# Side-chain substitutions in a minibinder against an archaeal elongation factor-like protein

The site posed a mixed chemical problem: its strands and loops exposed hydrophobic side chains among charged and polar groups, and a binder had to cover the former without leaving the latter unsatisfied. The target was a translation elongation factor-like protein from a Micrarchaeota archaeon. All structures and binding effects described here were computed, not measured.

Target sequence: MAKVLVGEVDHVFGKLNVAALKLKGELKVGDRISIENKEGTTVVQETITSMQVVHKPVEVAQAGDDITIKVAGKVHAGNLVYKITEG

Starting binder, 91 residues: DESFEFLLNILEDLFDYFYDELGVEVDTSRYKRIAKSGDREALIEFIKEFLIEYAKYFKDKNVVVLFYMIVYEAKDPELEELFQKVLKENQ

Backbone model:
């Protein structure tokens, strides 16, 4: 399964179940992602259903963007975010 | 009220962010009384006062992100105007 690093978890808003990410690559609504801890273990694998830049929904976000996404699992600051490129 | 509870959740993440990331302990005694009462108008007035009191922290990107969520959910024109002013003054 091929994957590309697209970002890192900057902060987790635990009451909202939202992760703030700093992007290092392009991410689109509909992409599948894998979030891994520092040991390289996948802690969350899901399809992006929505993203926001600042407070506005976007369909595409770019390297350098700060975005928020809803997350279904427990993630932590420093976790790495990969886009799954073959499926 | 789902809207009221959503505002409370955003505010609690905001207070936690202030403590954990900024080293600032917000006095939440009045917030807690308002939250228990369910008084939405009082909560919006608290939010306006919070914005003014902590304006200097609105240079932090995550404070701004959380506050955009508050403003969007609150749907209060005076709060929105005040927020935009604070953003301009604290860039």
């Amino acid at each position: 399964m091929a994957k590309v690093l697209v970002g890192e978890v900057d902060h987790v808003f635990g009451k909202l179940n939202v992760a703030a990410l700093k992007l290092k690559g392009e991410l689109k609504v509909g992409d599948r992602i894998s979030i891994e801890n520092k040991e390289g273990t996948t802690v969350v694998q899901e399809t992006i259903t929505s993203m926001q830049v600042v407070h506005k929904p976007v369909e595409v976000a770019q390297a350098g963007d700060d975005i928020t996404i809803k997350v279904a699992g427990k993630v932590h600051a420093g976790n790495l975010v990969y886009k799954i490129t073959e499926g | 009220d789902e809207s009221f509870e959503f505002l409370l959740n955003i505010l609690e993440d905001l207070f936690d962010y202030f403590y954990d990331e900024l080293g600032v302990e917000v006095d939440t005694s009045r917030y807690k009384r308002i939250a228990k009462s369910g008084d939405r108008e009082a909560l919006i007035e608290f939010i306006k006062e919070f914005l003014i009191e902590y304006a200097k922290y609105f240079k932090d990107k995550n404070v701004v992100v959380l506050f955009y969520m508050i403003v969007y959910e609150a749907k209060d024109p005076e709060l929105e105007e005040l927020f935009q002013k604070v953003l301009k003054e604290n860039q």

Binder helix 1 lay against target His11, Phe13 and the Gly14–Leu16 loop, while helix 4 met target Asp10, Phe13, Val54, His55 and Asp66. Each mutant was made from, and compared with, the incumbent, the best design so far. Residues below belong to the binder unless assigned to the target.

## E12R/M69L

Glu12 formed a salt bridge with target Lys15, and Met69 grazed target Leu16. Scoring E12R/M69L suggested much poorer binding. No reliable complex emerged, although repulsion between arginine and the lysine was a plausible contributor.

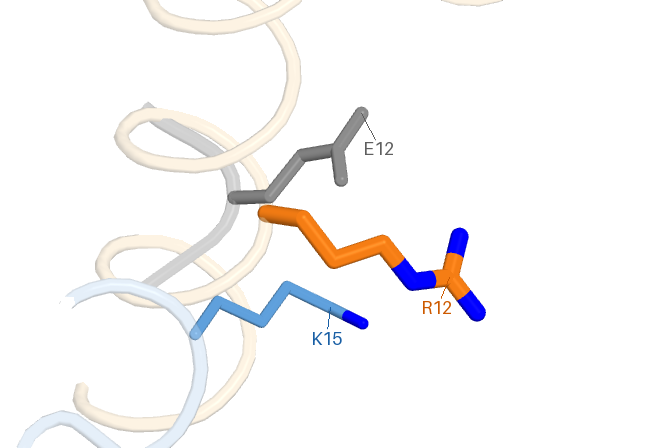
E12R beside target Lys15, with the old side chain in gray, the new one in orange and the target in blue. The close-ups each come from a single predicted structure, whose polar contacts are dashed; a bond that most other predictions lack is treated as absent in the text.

## F6L/N62Q

Phe6 rested on target Leu16, while Asn62 hydrogen-bonded to target Asp10 and touched target Phe13. The F6L/N62Q mutant was predicted to bind far less tightly than the incumbent. Its placement was uncertain, leaving no contacts to explain the loss.

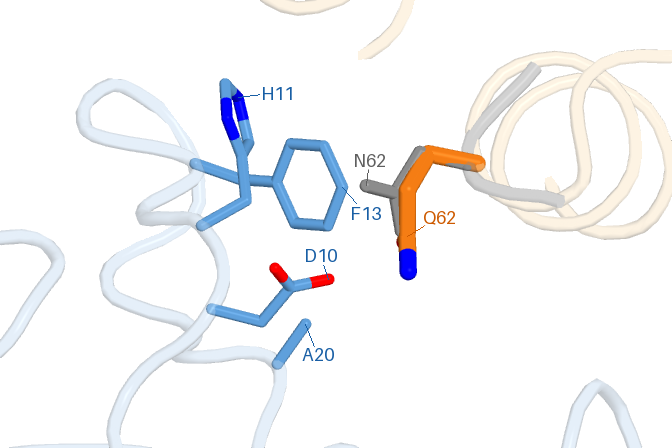
N62Q with target Asp10, His11, Phe13 and Ala20.

## N62L/V65F

Asn62 engaged target Asp10 and Phe13, whereas Val65 scarcely reached target Val54 and Thr68. Bearing N62L/V65F, the binder was expected to bind much more strongly, and it became the incumbent.

Leu62 gave up the hydrogen bond and packed against target Phe13 and Ala20, while Phe65 spanned target Phe13, Val18, Val54 and Thr68. Among other shifts, Tyr17 reached target Phe13, Met69 settled on target Leu16, and Glu21 hydrogen-bonded to target His11, though Tyr68 left target Val54. Burying the largely nonpolar strand surface probably outweighed the lost bond.

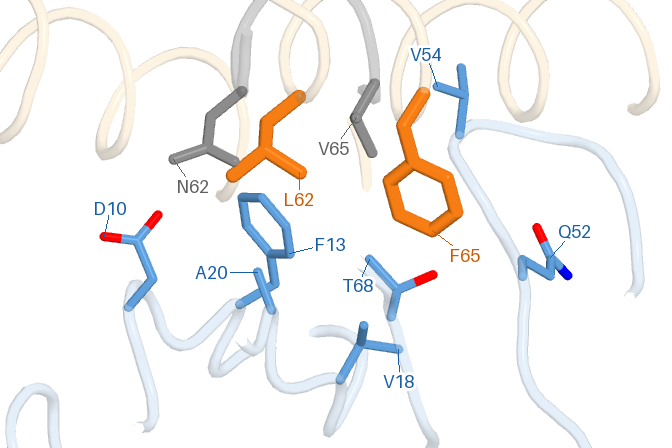
N62L/V65F with target Asp10, Phe13, Val18, Ala20, Val54 and Thr68.

## N9D/V64L

Asn9 lay against target Lys15, and Val64 brushed target Val54. In the model, N9D/V64L seemed favorable to binding, and both substitutions were carried forward. The new residues kept the same contacts, and Tyr68 regained target Val54. Negative charge near the lysine may have helped, although no new salt bridge appeared.

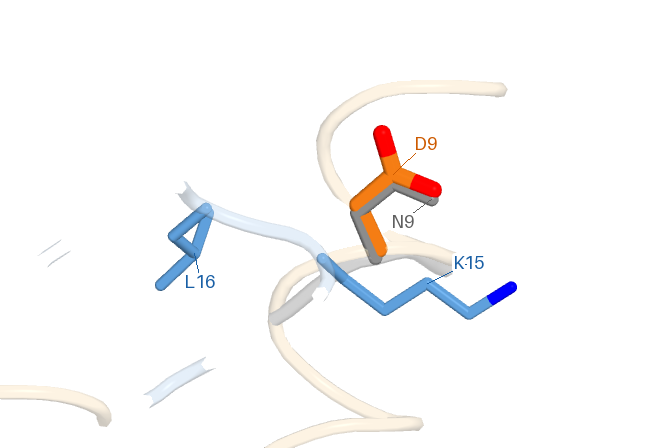
N9D with target Lys15 and Leu16.

## F6I/L62M

Phe6 contacted target Leu16, and Leu62 covered target Phe13 and Ala20. Evaluation of F6I/L62M predicted much poorer binding. Ile6 made no lasting contact, and Met62 exchanged target Ala20 for Thr68. Either loss of hydrophobic packing could have been responsible.

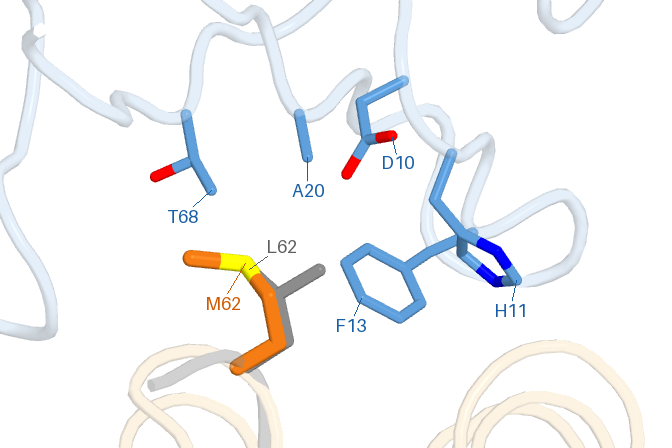
L62M with target Phe13, Ala20 and Thr68.

## I10V/F65W

Ile10 touched target Leu16, and Phe65 occupied the patch around target Val18. The I10V/F65W mutant was expected to bind less tightly than the incumbent. Val10 kept its contact, while Trp65 added target Leu16 and His55, plus hydrogen bonds to target Gln52 and the Val54 backbone. These richer contacts did not explain the decline.

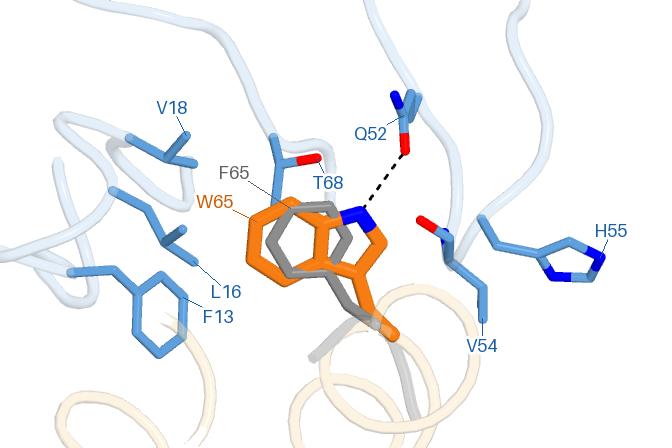
F65W with target Phe13, Leu16, Val18, Gln52, Val54 and His55.

## D13A/Y68S

Asp13 hydrogen-bonded to the backbone of target Gly14, Lys15 and Leu16, and Tyr68 lay on target Val54 and His55. With D13A/Y68S, the binder was modelled as binding much less strongly.

Ala13 touched only target Leu16, Ser68 kept only target His55, and Asp9 and Glu12 no longer packed against target Lys15. A carboxylate can accept hydrogen bonds from consecutive backbone amides, so its removal may have unmoored helix 1, while serine covered less surface than tyrosine.

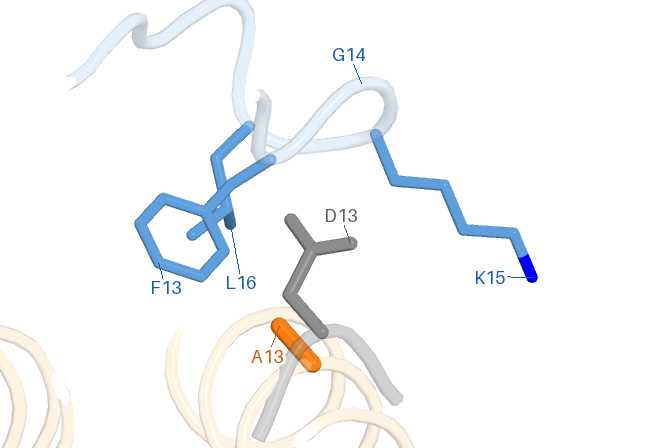
D13A with target Phe13, Gly14, Lys15 and Leu16.

## F65I/Y68L

Phe65 bridged target Phe13, Val18, Val54 and Thr68, and Tyr68 met target Val54 and His55. Placed in the incumbent, F65I/Y68L appeared highly unfavorable to predicted binding. Both new side chains reached only target Val54, and Leu62 lost target Ala20. Smaller aliphatic groups probably could not match the rings' coverage.

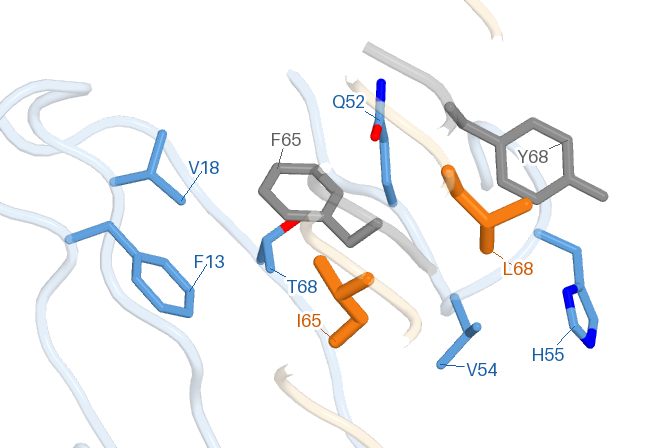
F65I/Y68L with target Phe13, Val18, Val54, His55 and Thr68.

## L62V/Y68N

Leu62 sat on target Phe13 and Ala20, and Tyr68 on target Val54 and His55. Calculations on L62V/Y68N suggested much poorer binding. No dependable binding mode was found; shortening both side chains may have removed too much nonpolar surface.

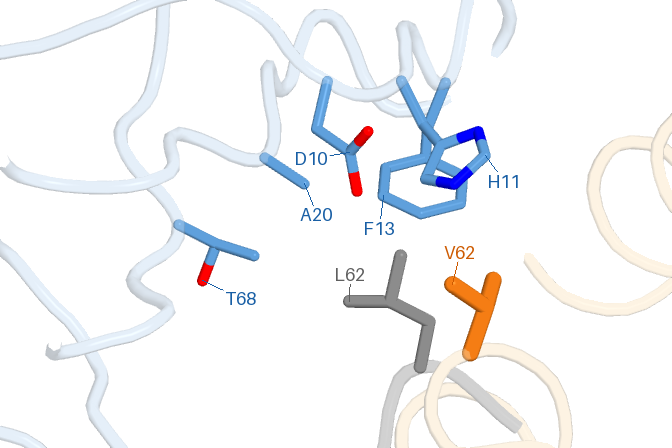
L62V with target Phe13, Ala20 and Thr68.

## D13W/Y68Q

Asp13 held the backbone of the target's Gly14–Leu16 loop, and Tyr68 covered target Val54 and His55. The D13W/Y68Q mutant was predicted to bind far less tightly than the incumbent. It could not be placed reliably. Tryptophan cannot accept hydrogen bonds as aspartate does, and losing the tyrosine ring may have added to the cost.

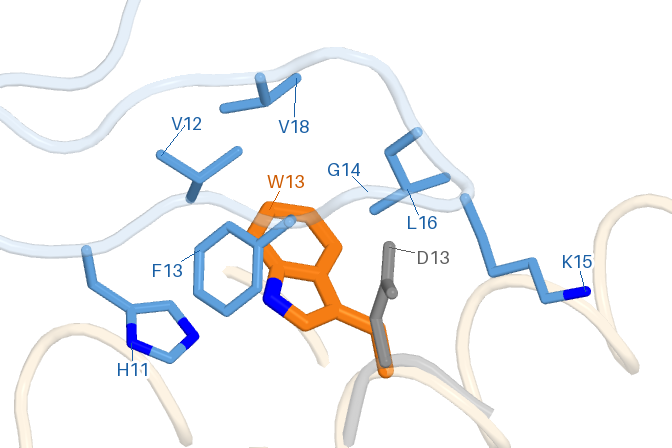
D13W, overlaid on the earlier design's pose, with target His11–Leu16 and Val18.

## L62N/M69Q

Leu62 contacted target Phe13 and Ala20, and Met69 leaned on target Leu16. Bearing L62N/M69Q, the binder was expected to bind less strongly. Asn62 kept target Phe13 without recovering its original hydrogen bond, and Gln69 merely skimmed target Gln52. Polar amides presumably suited these nonpolar surfaces less well.

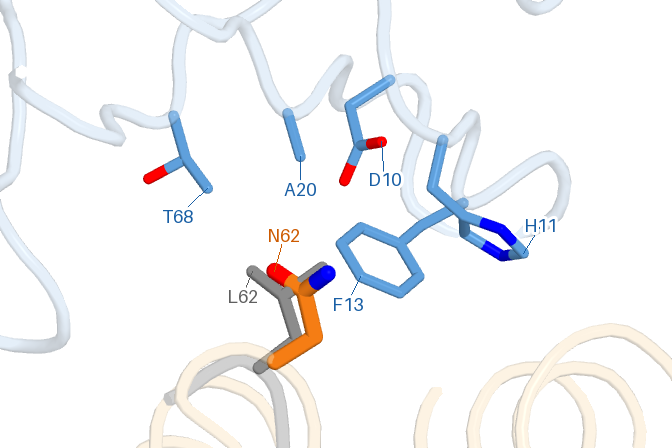
L62N with target Asp10, Phe13 and Ala20.

## E21S/L66I

Glu21 hydrogen-bonded to target His11, and Leu66 touched target Phe13. By computation, E21S/L66I seemed unfavorable to binding. Ser21 hardly reached the histidine, whereas Ile66 kept target Phe13 and added Leu16. The lost hydrogen bond was a possible cause, though its effect was not isolated.

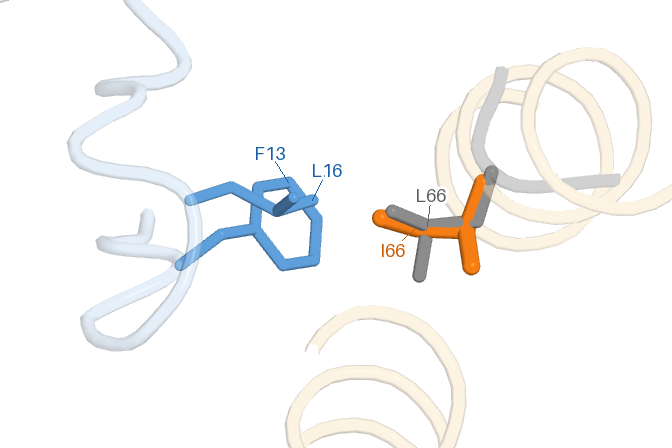
L66I with target Phe13 and Leu16.

## D20V/Y72D

Neither Asp20 nor Tyr72 touched the target consistently. Scoring D20V/Y72D predicted better binding, and this mutant became the incumbent. Val20 packed against target His11, plausibly extending the interface along helix 1. Asp72 still had no steady partner, but an indirect contribution could not be excluded.

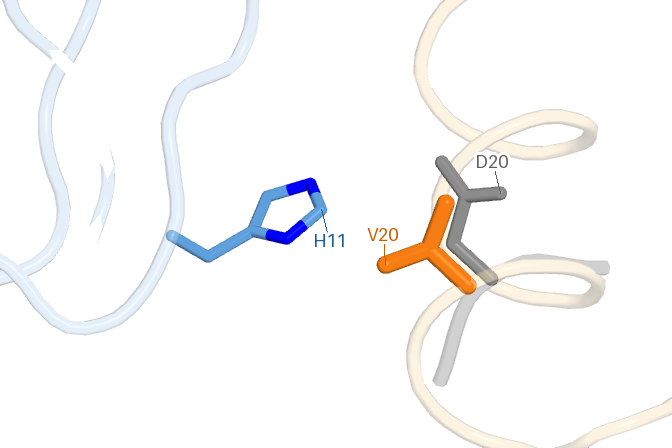
D20V with target His11.

## D9L/F65R

Asp9 lay against target Lys15, and Phe65 covered target Phe13, Val18, Val54 and Thr68. The D9L/F65R mutant was expected to bind far less tightly than the incumbent.

Leu9 still touched the lysine but offered no opposite charge. Arg65 hydrogen-bonded to target Thr68 and the Val54 backbone while leaving target Phe13 and Val18. The new polar bonds apparently did not repay these losses.

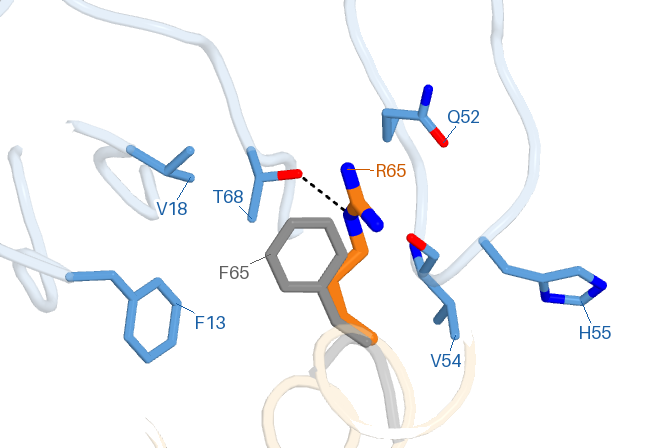
F65R with target Phe13, Val18, Gln52, Val54 and Thr68.

## D13W/M69F

Asp13 bonded to the target's Gly14–Leu16 backbone, while Met69 now only grazed target Leu16. Carrying D13W/M69F, the binder was predicted to bind much less strongly. Again no trustworthy complex emerged, consistent with a bulky indole being a poor partner for that loop.

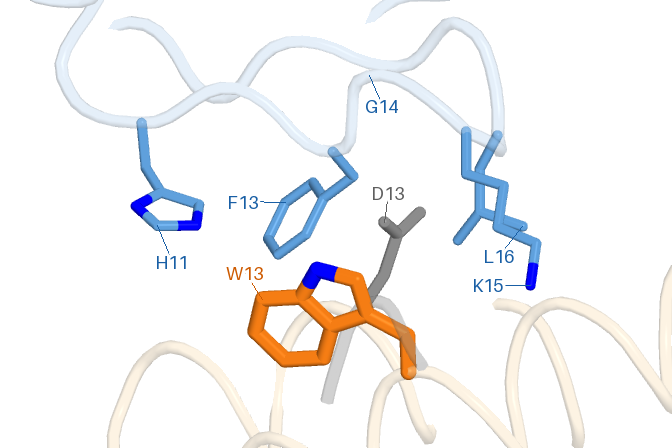
D13W with target Phe13, Gly14, Lys15 and Leu16.

## D13Q/Y68R

Besides its bonds to the loop, Asp13 touched target Phe13 and Lys15; Tyr68 met target Val54 and His55. In the model, D13Q/Y68R seemed strongly unfavorable to binding.

Gln13 lay against the loop without hydrogen-bonding to it, and Arg68 lost target Val54. Asp9, Glu12 and Val20 also lost packing contacts. Polarity alone thus appeared insufficient at position 13, where aspartate's charge and short reach may both have mattered.

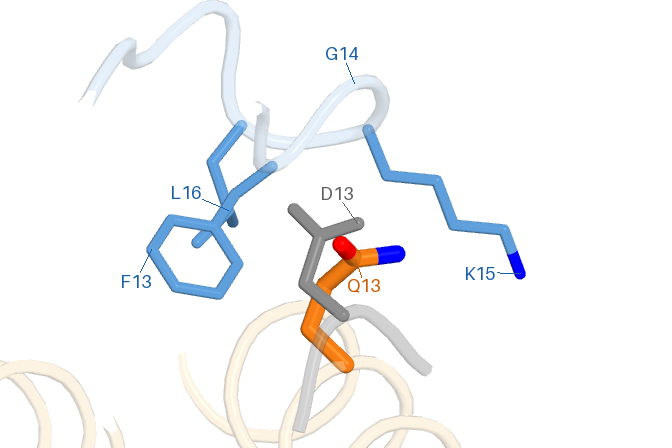
D13Q with target Phe13, Gly14, Lys15 and Leu16.

## I10Y/D13W

Ile10 rested on target Leu16, beside the backbone held by Asp13. Calculations on I10Y/D13W suggested much poorer binding. The complex was too uncertain to interpret, but large rings here could have crowded the loop as well as eliminating the aspartate's bonds.

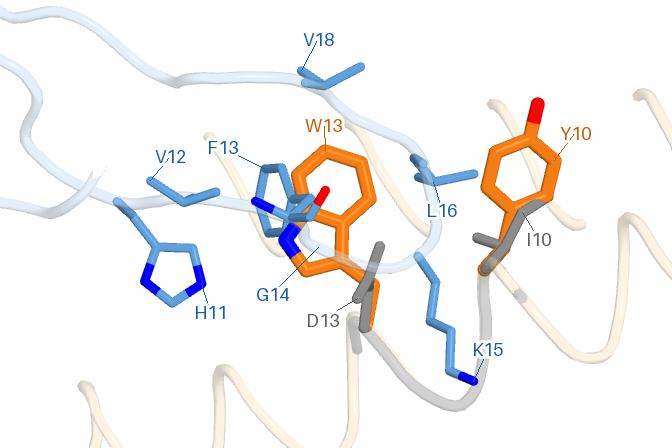
I10Y/D13W, overlaid on the earlier design's pose, with target His11–Leu16 and Val18.

## V20N/K61F

Val20 touched target His11, while Lys61 lay on target Val54 and formed a salt bridge with target Asp66. The V20N/K61F mutant was predicted to bind far less tightly than the incumbent. Asn20 lost steady contact, and Phe61 packed against target Val54 and Asp66. Covering a carboxylate while removing its counter-charge was probably costly, as the loss at the histidine may also have been.

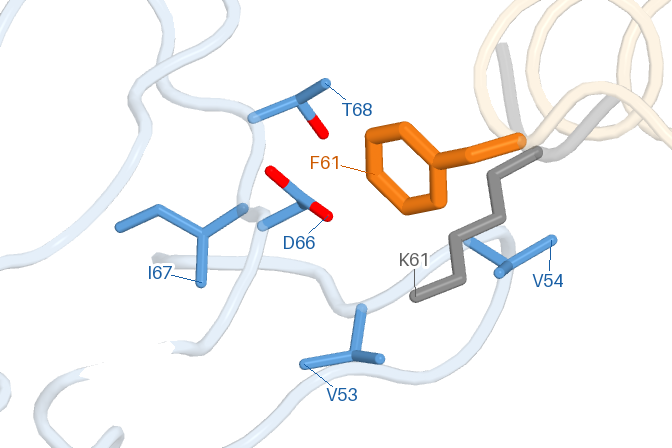
K61F with target Val54, Asp66 and Thr68.

## I10V/F65W with Val20 and Asp72 present

Ile10 still touched target Leu16, and Phe65 the patch around target Val18. Bearing I10V/F65W in this background, the binder was again expected to bind less strongly. Trp65 hydrogen-bonded to target Gln52, Thr68 and the Val54 backbone, while Val10 kept target Leu16 and Phe6 lost it. That loss had not accompanied the earlier decline, so the contacts offered no common explanation.

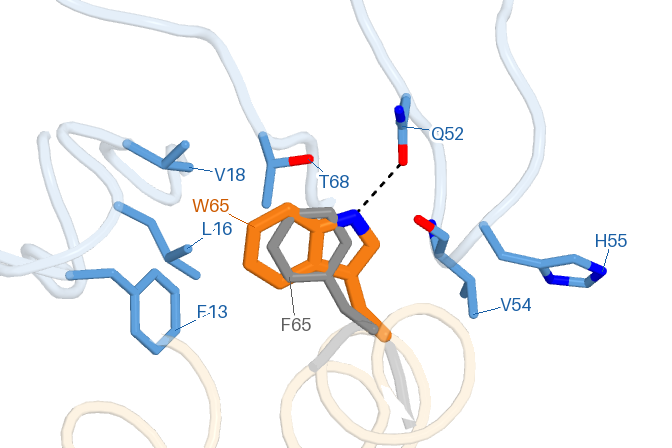
F65W with target Leu16, Val18, Gln52, Val54 and Thr68.

## The resulting design and the target's preferences

The best design carried N9D/D20V/N62L/V64L/V65F/Y72D. It was predicted to bind far better than the starting binder, and its interface was modelled with confidence.

Final sequence: DESFEFLLDILEDLFDYFYVELGVEVDTSRYKRIAKSGDREALIEFIKEFLIEYAKYFKDKLVLFLFYMIVDEAKDPELEELFQKVLKENQ

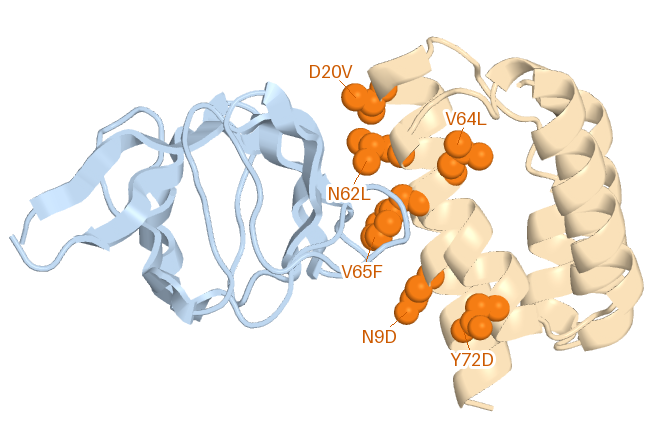
The final complex, with the target in pale blue, the binder in pale orange and side chains that differ from the start as orange spheres.

Because substitutions came in pairs, preferences at single positions remained inferences. On helix 4, the predictions favored hydrophobic side chains of the appropriate size: Leu62 on target Phe13 and Ala20, Phe65 across target Phe13, Val18, Val54 and Thr68, Leu66 on target Phe13, and Tyr68 on target Val54 and His55. They also favored a positive charge at position 61, opposite target Asp66.

On helix 1, they favored Asp13 against the backbone of the target's Gly14–Leu16 loop, acidic residues at 9 and 12 beside target Lys15, and nonpolar Phe6 and Ile10 on target Leu16. Tyr17, Val20 and the hydrogen-bonding Glu21 surrounded target His11.

The predictions disfavored mutants that replaced Asp13, removed a salt-bridging charge, or put smaller or polar residues in place of Leu62, Phe65 or Tyr68. Extra hydrogen bonds from position 65 did not rescue the mutants carrying tryptophan or arginine there.